# A nanobody against an actinomycete ABM domain protein

The surface this nanobody covers on its target, an ABM domain-containing protein from Actinomycetes, is built from helices, strands and the loops between them. It combines aromatic and aliphatic side chains with several acidic ones. The nanobody's CDR3 loop reaches both strands and helices, while CDR1, CDR2 and part of the framework lie against a helix near the target's N-terminus.

Target sequence: MHMIMNRIDVPAEDAKAFEATFMESMRATLDGVPGLRRSSLLRPTEEGQPYVSTMEFDSRAGFVAWLRSDSFKAAHSDREAPGMNTSSAIEQYEEIGTITG

Starting nanobody: EVQLVESGGGLVQPGGSLRLSCAASGFTFSKYVMSWVRQAPGKGLEWVAVISRDGSSTDYVDSVKGRFTISRDNAKKSLYLQMNSLRAEDTAVYYCARPRYKGGIFPGRFSLVRGQGTLVTVSS

The two are predicted to dock like this:
Amino acid sequence: MHMIMNRIDVPAEDAKAFEATFMESMRATLDGVPGLRRSSLLRPTEEGQPYVSTMEFDSRAGFVAWLRSDSFKAAHSDREAPGMNTSSAIEQYEEIGTITG
Amino acid sequence: EVQLVESGGGLVQPGGSLRLSCAASGFTFSKYVMSWVRQAPGKGLEWVAVISRDGSSTDYVDSVKGRFTISRDNAKKSLYLQMNSLRAEDTAVYYCARPRYKGGIFPGRFSLVRGQGTLVTVSS
Repeated sequence: MHMIMNRIDVPAEDAKAFEATFMESMRATLDGVPGLRRSSLLRPTEEGQPYVSTMEFDSRAGFVAWLRSDSFKAAHSDREAPGMNTSSAIEQYEEIGTITG
Repeated sequence: EVQLVESGGGLVQPGGSLRLSCAASGFTFSKYVMSWVRQAPGKGLEWVAVISRDGSSTDYVDSVKGRFTISRDNAKKSLYLQMNSLRAEDTAVYYCARPRYKGGIFPGRFSLVRGQGTLVTVSS
């Protein structure tokens, strides 16, 4: 399982608008994405922590295919977040173990 | 140029109604989740309502549920807020708002694009 984490800086006064907007965007653009197992939005529990969005892919190849997909373009086609640089909060991980409780 | 122009504000008595409109231009309106936010005198911004791209899903801050209705007309590139049973605490400048990004998994910093606002005053 290949995990994507994106850390999102959200001003406190915009938190409600962000949550509503981001959840609708996820529903509109991620349904039926091949190889996507699960996606989540995590709210911080402490001041100063970012929101985190997650995507769990079957493999890295699935994530790379998604980056070229119409679903990805639909989410980013207005070229917004030009302030999101290539070194920003996008992190990739391979799952090496799981314990179910 | 992205433009959001709010209208329909004014002076109204408690219990009255107003309908706010927002005319959008300079972007593909139907591709964005839209919101109303407001700022009461001396206070910060408060989110009021949100509507999905096709208008099928809405949500509201608790204080306006049952009284306010958000709607949109994608063919007319317009967003609306029907405000009923108005109260003094609804007095604010109301802004039509679009997220800076259309959507997406990778925003670095969230922000809204807003118009100039329209003043709603609820007073006897």

Numbering is sequential along each chain and follows no antibody scheme. Each candidate is made from, and compared with, the best design so far, called the baseline. All structures and outcomes here are computational predictions that have not been checked by experiment.

## CDR2 and the body of CDR3

The first candidate makes Val50→Glu in CDR2, where the valine rests against target Ala20. It is inferior by the score and is set aside. The complex cannot be modelled with confidence, so the reason is uncertain, though a charge may be poorly suited to this small nonpolar contact.

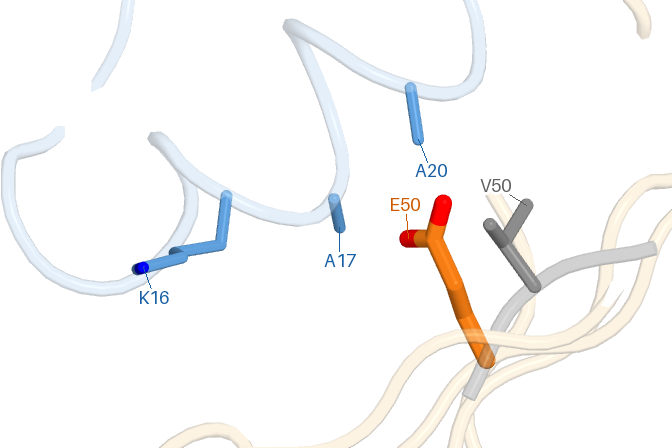
Val50→Glu near target Lys16, Ala17 and Ala20, with the old side chain gray, the new one orange and target residues blue. In every panel, a dashed line is a polar contact in that particular model; only those that persist from model to model count as bonds in the text.

Lys102→Ser replaces a CDR3 lysine that touches target Asp78 and hydrogen-bonds to Ser77 and the Ala74 backbone. The predicted effect is neutral, and the baseline stays. Serine bonds to the backbone of target Ala75 instead, perhaps offsetting what is lost.

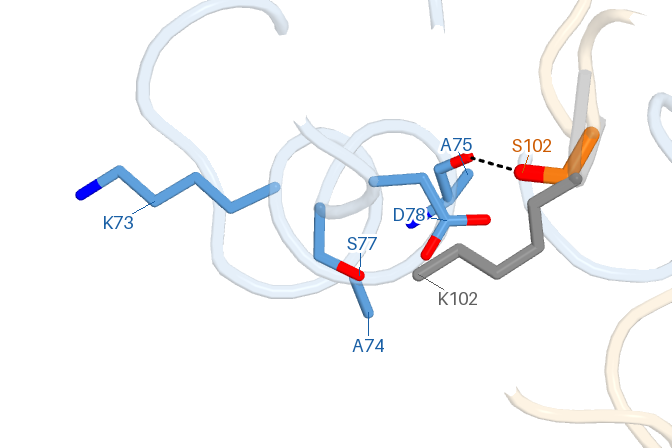
Lys102→Ser beside target Ala74, Ala75, Ser77 and Asp78.

Next come Pro99→Asn and Ile105→Met together. The proline touches target Thr21; the isoleucine meets target Leu30, Met55 and Trp66. The pair is predicted to be harmful and is dropped. Asparagine still touches Thr21, while methionine leaves Met55 and reaches target Phe22, Met26 and Thr29. These contacts do not explain the decline, although both new residues are more flexible and may loosen the loop.

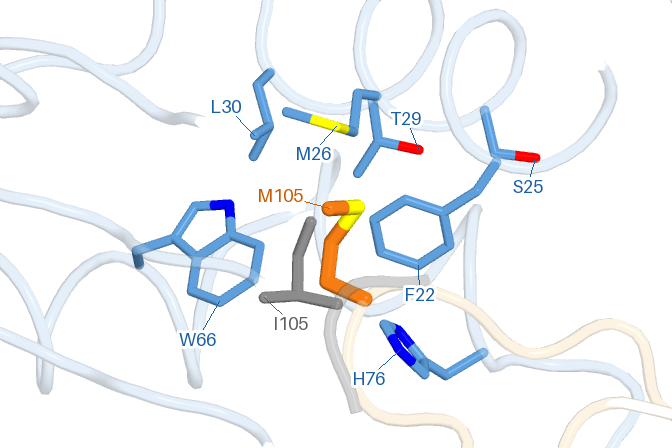
Ile105→Met among target Phe22, Met26, Thr29, Leu30 and Trp66.

Pro107→Asn and Arg109→Ile change a proline lying against target Ile8 and Phe22, and an arginine that touches target Pro11 and forms a salt bridge with Asp9. The candidate is level by the score and is not kept. Both new residues merely graze the target, but the nanobody shifts, and fresh contacts from CDR1 and CDR2 may compensate.

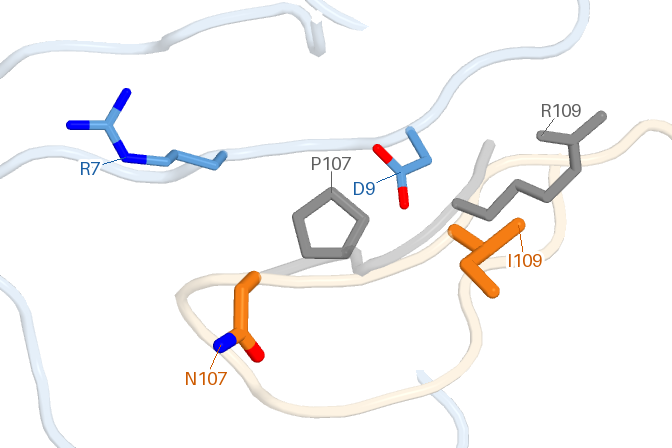
Pro107→Asn and Arg109→Ile near target Arg7 and Asp9, with the old binder laid onto the new pose.

## The base and tip of CDR3

Leu112→Thr alters a residue at the loop's base that leans on target Ala17. The predicted effect is positive, and this candidate becomes the baseline. Threonine sits against target Asp14 and hydrogen-bonds to it. A small side chain with a hydroxyl probably suits the neighboring carboxylate better than leucine's hydrocarbon does.

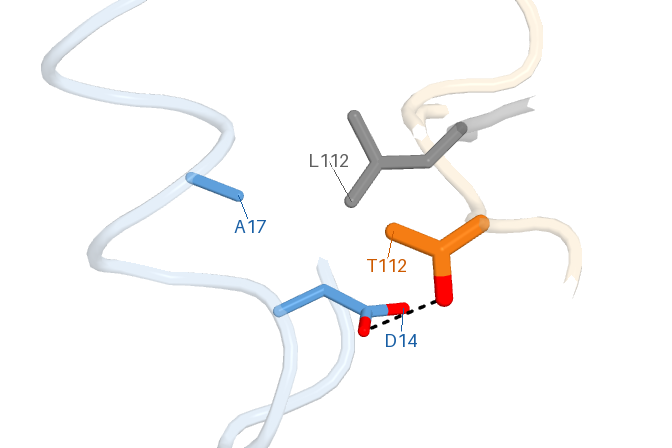
Leu112→Thr beside target Asp14 and Ala17.

Phe106→Leu removes a ring that contacts target Asn6, Met55, Trp66, Phe72 and Ile90. It is predicted to be harmless, but brings no gain and is not adopted. Leucine keeps all those partners except Met55, which suggests that this largely hydrophobic patch does not require an aromatic partner.

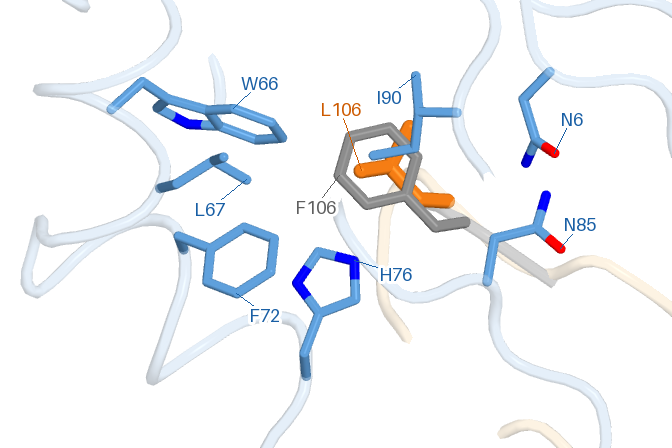
Phe106→Leu among target Asn6, Trp66, Phe72 and Ile90.

Pro107→Ala is paired with Phe110→Tyr. The proline contacts target Ile8 and Phe22, and the phenylalanine nestles among target Val10, Asp14, Ala17 and Phe18. The result is inferior by the score, so the baseline holds. In a shifted pose, alanine only brushes target Asn6, while tyrosine loses Ala17 but retains the backbone bond to target Asp9. Either lost packing or a hydroxyl in mostly nonpolar surroundings could be responsible.

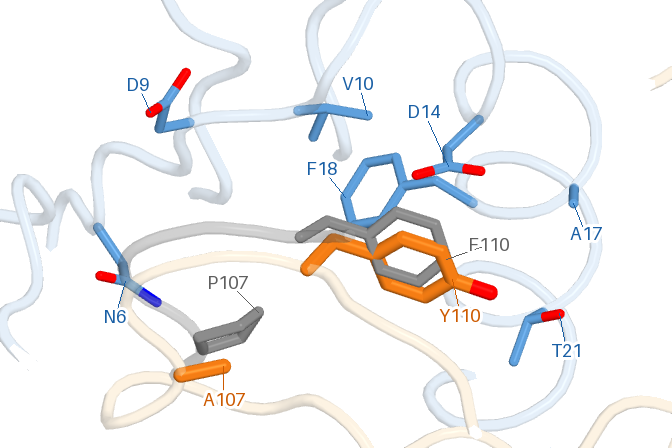
Pro107→Ala and Phe110→Tyr with target Asn6, Asp9, Val10, Asp14 and Phe18.

Val33→Met, at a CDR1 position touching target Ala20, comes with Pro107→Ser, again at the contact with target Ile8 and Phe22. The predicted effect is strongly negative, and neither is retained. No reliable pose emerges. Methionine might crowd the helix or serine might slacken CDR3, but their contributions cannot be separated.

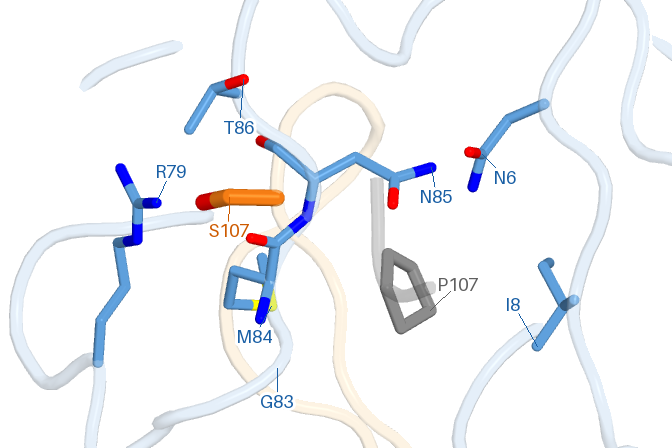
Pro107→Ser near target Asn6, Ile8 and Met84, with the variant laid onto the baseline pose.

## The acidic edges beside CDR1 and CDR2

Arg53→Asp reverses the charge of a CDR2 residue resting on target Glu24. The score is essentially unchanged, and arginine stays. Aspartate brings a like charge close to Glu24, but a new salt bridge between binder Asp59 and target Lys16 may balance the repulsion.

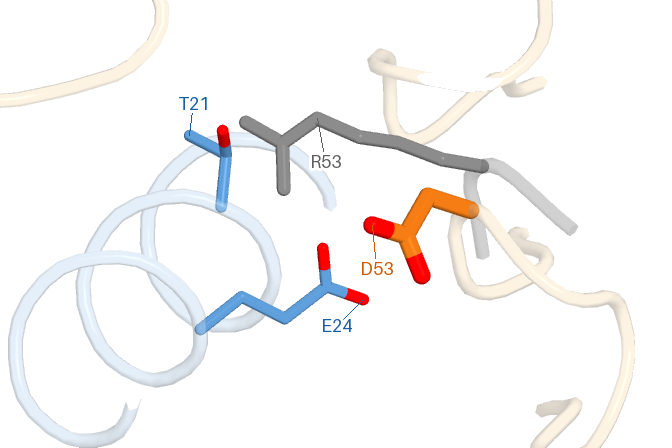
Arg53→Asp beside target Thr21 and Glu24.

Tyr32→Phe takes the hydroxyl from a CDR1 residue that only skims target Glu80. The substitution is predicted to be harmless and is not carried forward. Phenylalanine makes no consistent contact, and there was probably little to lose.

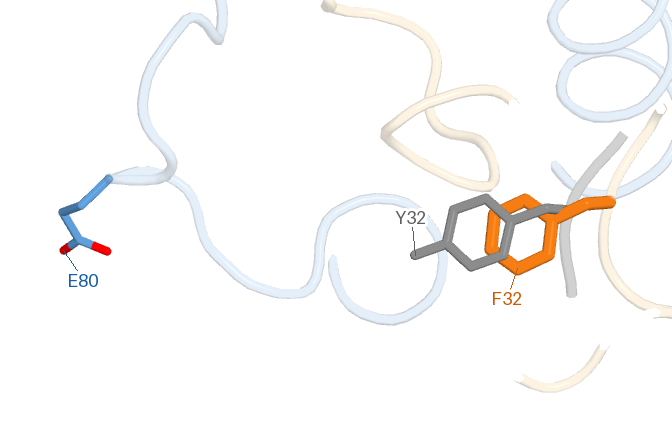
Tyr32→Phe near target Glu80.

## Along CDR3 and the hydrophobic patch

Gly108→Arg adds a long side chain where the binder's backbone hydrogen-bonds to the backbones of target Asp9 and Gly83. The predicted effect is negligible, leaving the baseline in place. Both bonds survive and arginine lies against target Asn85, so this position seems to work mainly through its backbone.

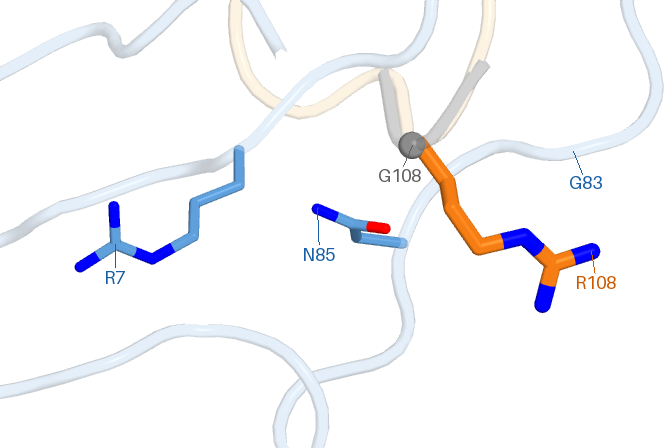
Gly108→Arg with target Arg7, Gly83 and Asn85.

Gly104→Asp and Ser111→His replace a glycine whose backbone bonds to target Ser25 and a serine in marginal contact with target Asp14. This candidate is far inferior by the score and is discarded. Its placement on the target is uncertain. Burying a carboxylate near nonpolar residues is one plausible cause, and crowding by histidine is another.

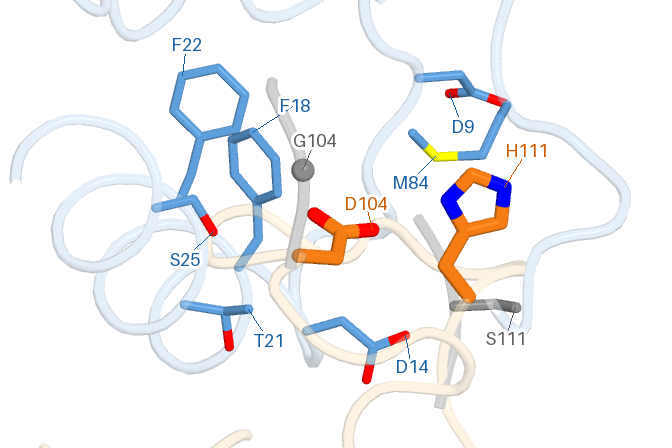
Gly104→Asp and Ser111→His near target Asp14, Phe22 and Ser25, with the variant laid onto the baseline pose.

Ile105→Val shortens a side chain that, in this baseline, touches target Phe22, Met55 and Trp66. It is predicted to be harmless, and the baseline is unchanged. Valine gives up Met55 but meets target Ser25 and Met26, apparently an even exchange.

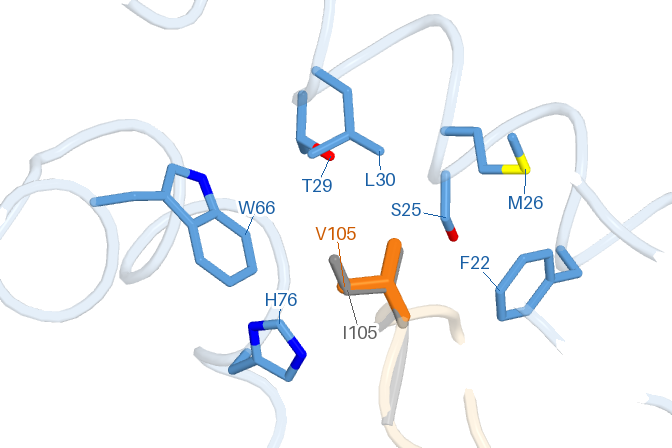
Ile105→Val among target Phe22, Ser25, Met26 and Trp66.

Val33→Thr, at the contact with target Ala20, is combined with Phe106→Leu, in the patch around target Trp66. The predicted effect is negative, and the pair is dropped. Threonine touches target Thr21 and hydrogen-bonds to Glu24, while leucine holds target Trp66, Phe72 and Ile90. Because Phe106→Leu alone is neutral on this baseline, suspicion falls on the threonine or the combination. An extra hydrogen bond need not repay the cost of stripping water from polar groups.

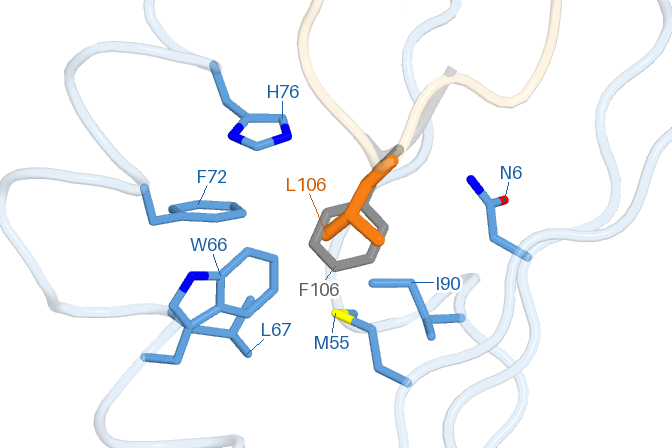
Phe106→Leu with target Met55, Trp66, Phe72 and Ile90.

Arg98→Lys changes a residue with no stable target contact, and Gly103→Glu changes one that lightly touches target Thr21, Ser25, Ala75 and Met84. Together they leave the score about level and are not kept. Lysine also finds no steady partner and glutamate makes only glancing contacts, which may explain the indifference.

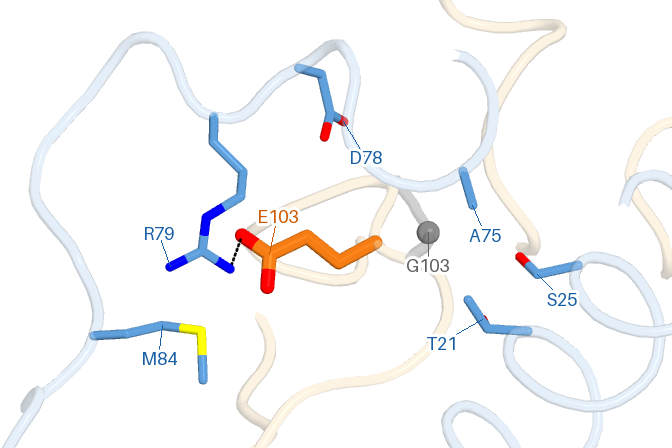
Gly103→Glu near target Ser25, Ala75, Asp78, Arg79 and Met84.

Tyr101→Arg and Phe106→Ile remove two rings, one on target Thr21 and the other among target Trp66, Phe72 and Ile90. The predicted effect is neutral, so the baseline remains. Arginine reaches target Met84, and isoleucine contacts only target His76. The contacts do not show why losing so much packing costs so little.

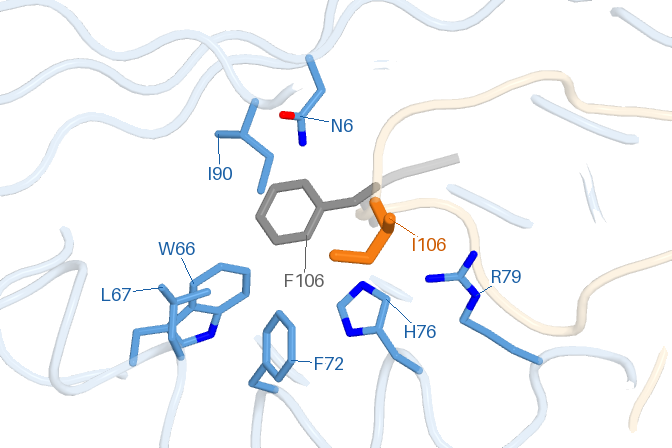
Phe106→Ile with target Trp66, Phe72, His76 and Ile90.

Gly104→Ile and Ile105→Leu alter neighbors: the glycine bonded to target Ser25, and the isoleucine against target Phe22, Met55 and Trp66. The candidate is superior by the score and becomes the baseline.

The pose shifts, and binder Ile104 now lies among target Phe22, Ser25, Met26, Leu30 and His76. Binder Leu105 meets target Trp66, Phe72 and Ile90, the site that binder Phe106 vacates, and both new residues bond through their backbones to His76. The gain probably reflects fuller coverage of the hydrophobic patch, though neither substitution can be credited alone.

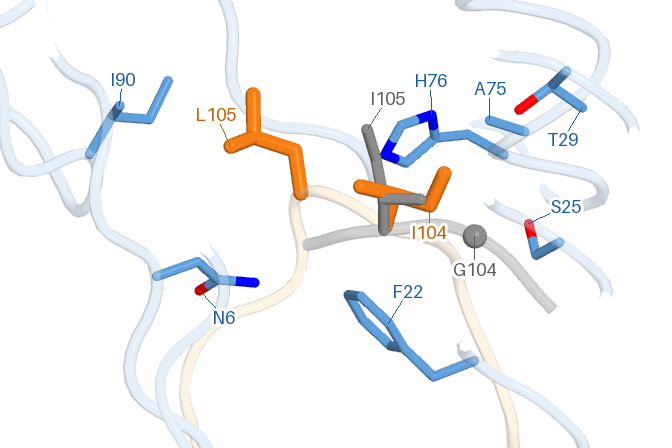
Gly104→Ile and Ile105→Leu among target Phe22, Ser25, His76 and Ile90.

Arg53→Ser is combined with Phe106→Leu. In this baseline the arginine forms a salt bridge with target Glu24, and the phenylalanine offers only a backbone bond to target Asn6. The pair is predicted to be very helpful, and both are kept.

Serine hydrogen-bonds to Glu24 through its side chain and backbone. Leucine preserves the Asn6 bond and settles against target Ile8 and Phe22. It may fit the rearranged loop better than the ring does, and serine may let CDR2 approach the helix more closely, but the share of each is unknown.

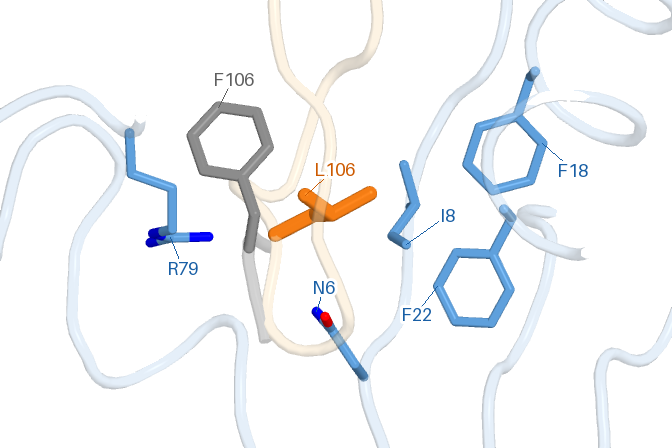
Phe106→Leu beside target Asn6, Ile8, Phe18 and Phe22.

## The whole interface

The best design overall carries Arg53→Ser, Gly104→Ile, Ile105→Leu, Phe106→Leu and Leu112→Thr. It is far superior to the start by the score, and its interface is modelled with confidence.

Final nanobody: EVQLVESGGGLVQPGGSLRLSCAASGFTFSKYVMSWVRQAPGKGLEWVAVISSDGSSTDYVDSVKGRFTISRDNAKKSLYLQMNSLRAEDTAVYYCARPRYKGILLPGRFSTVRGQGTLVTVSS

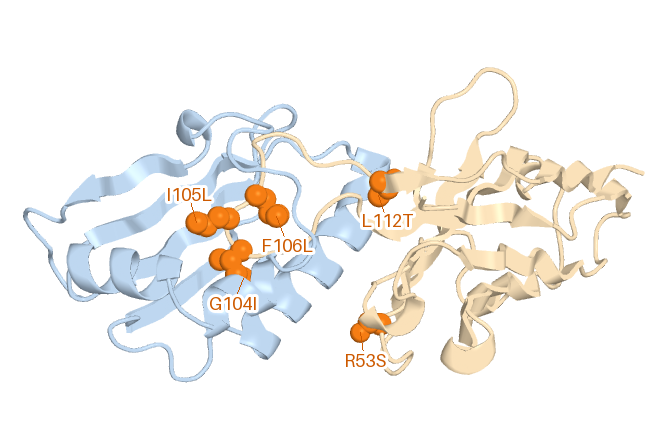
The final complex, with the target pale blue, the binder pale orange and side chains that differ from the start as orange spheres.

The predictions favor a run of aliphatic side chains at binder positions 104 to 106. Ile104 covers target Met26, Leu30, Met55 and Trp66; Leu105 covers target Trp66, Phe72 and Ile90; and Leu106 covers target Ile8 and Phe22. Further along, binder Gly108 and Phe110 pair with the backbone of target Asp9, and the Phe110 ring rests on target Val10 and Phe18.

Beside the target's carboxylates, the favored design uses small hydroxyl-bearing residues: binder Thr112 for target Asp14 and binder Ser53 for target Glu24. Only the threonine's predicted benefit is seen in isolation. Binder positions 32, 102 and 108 each tolerate the alternative tried.

The predictions argue against glutamate at binder position 50 and, less directly, against replacing Val33, so small nonpolar residues are the safer choice facing the helix around target Ala20. Aspartate at binder position 104 with histidine at 111, asparagine at 99 with methionine at 105, and alanine at 107 with tyrosine at 110 are all disfavored as pairs. Overall, the models prefer a hydrophobic loop tip held by backbone hydrogen bonds, with short polar side chains meeting the acidic residues around it.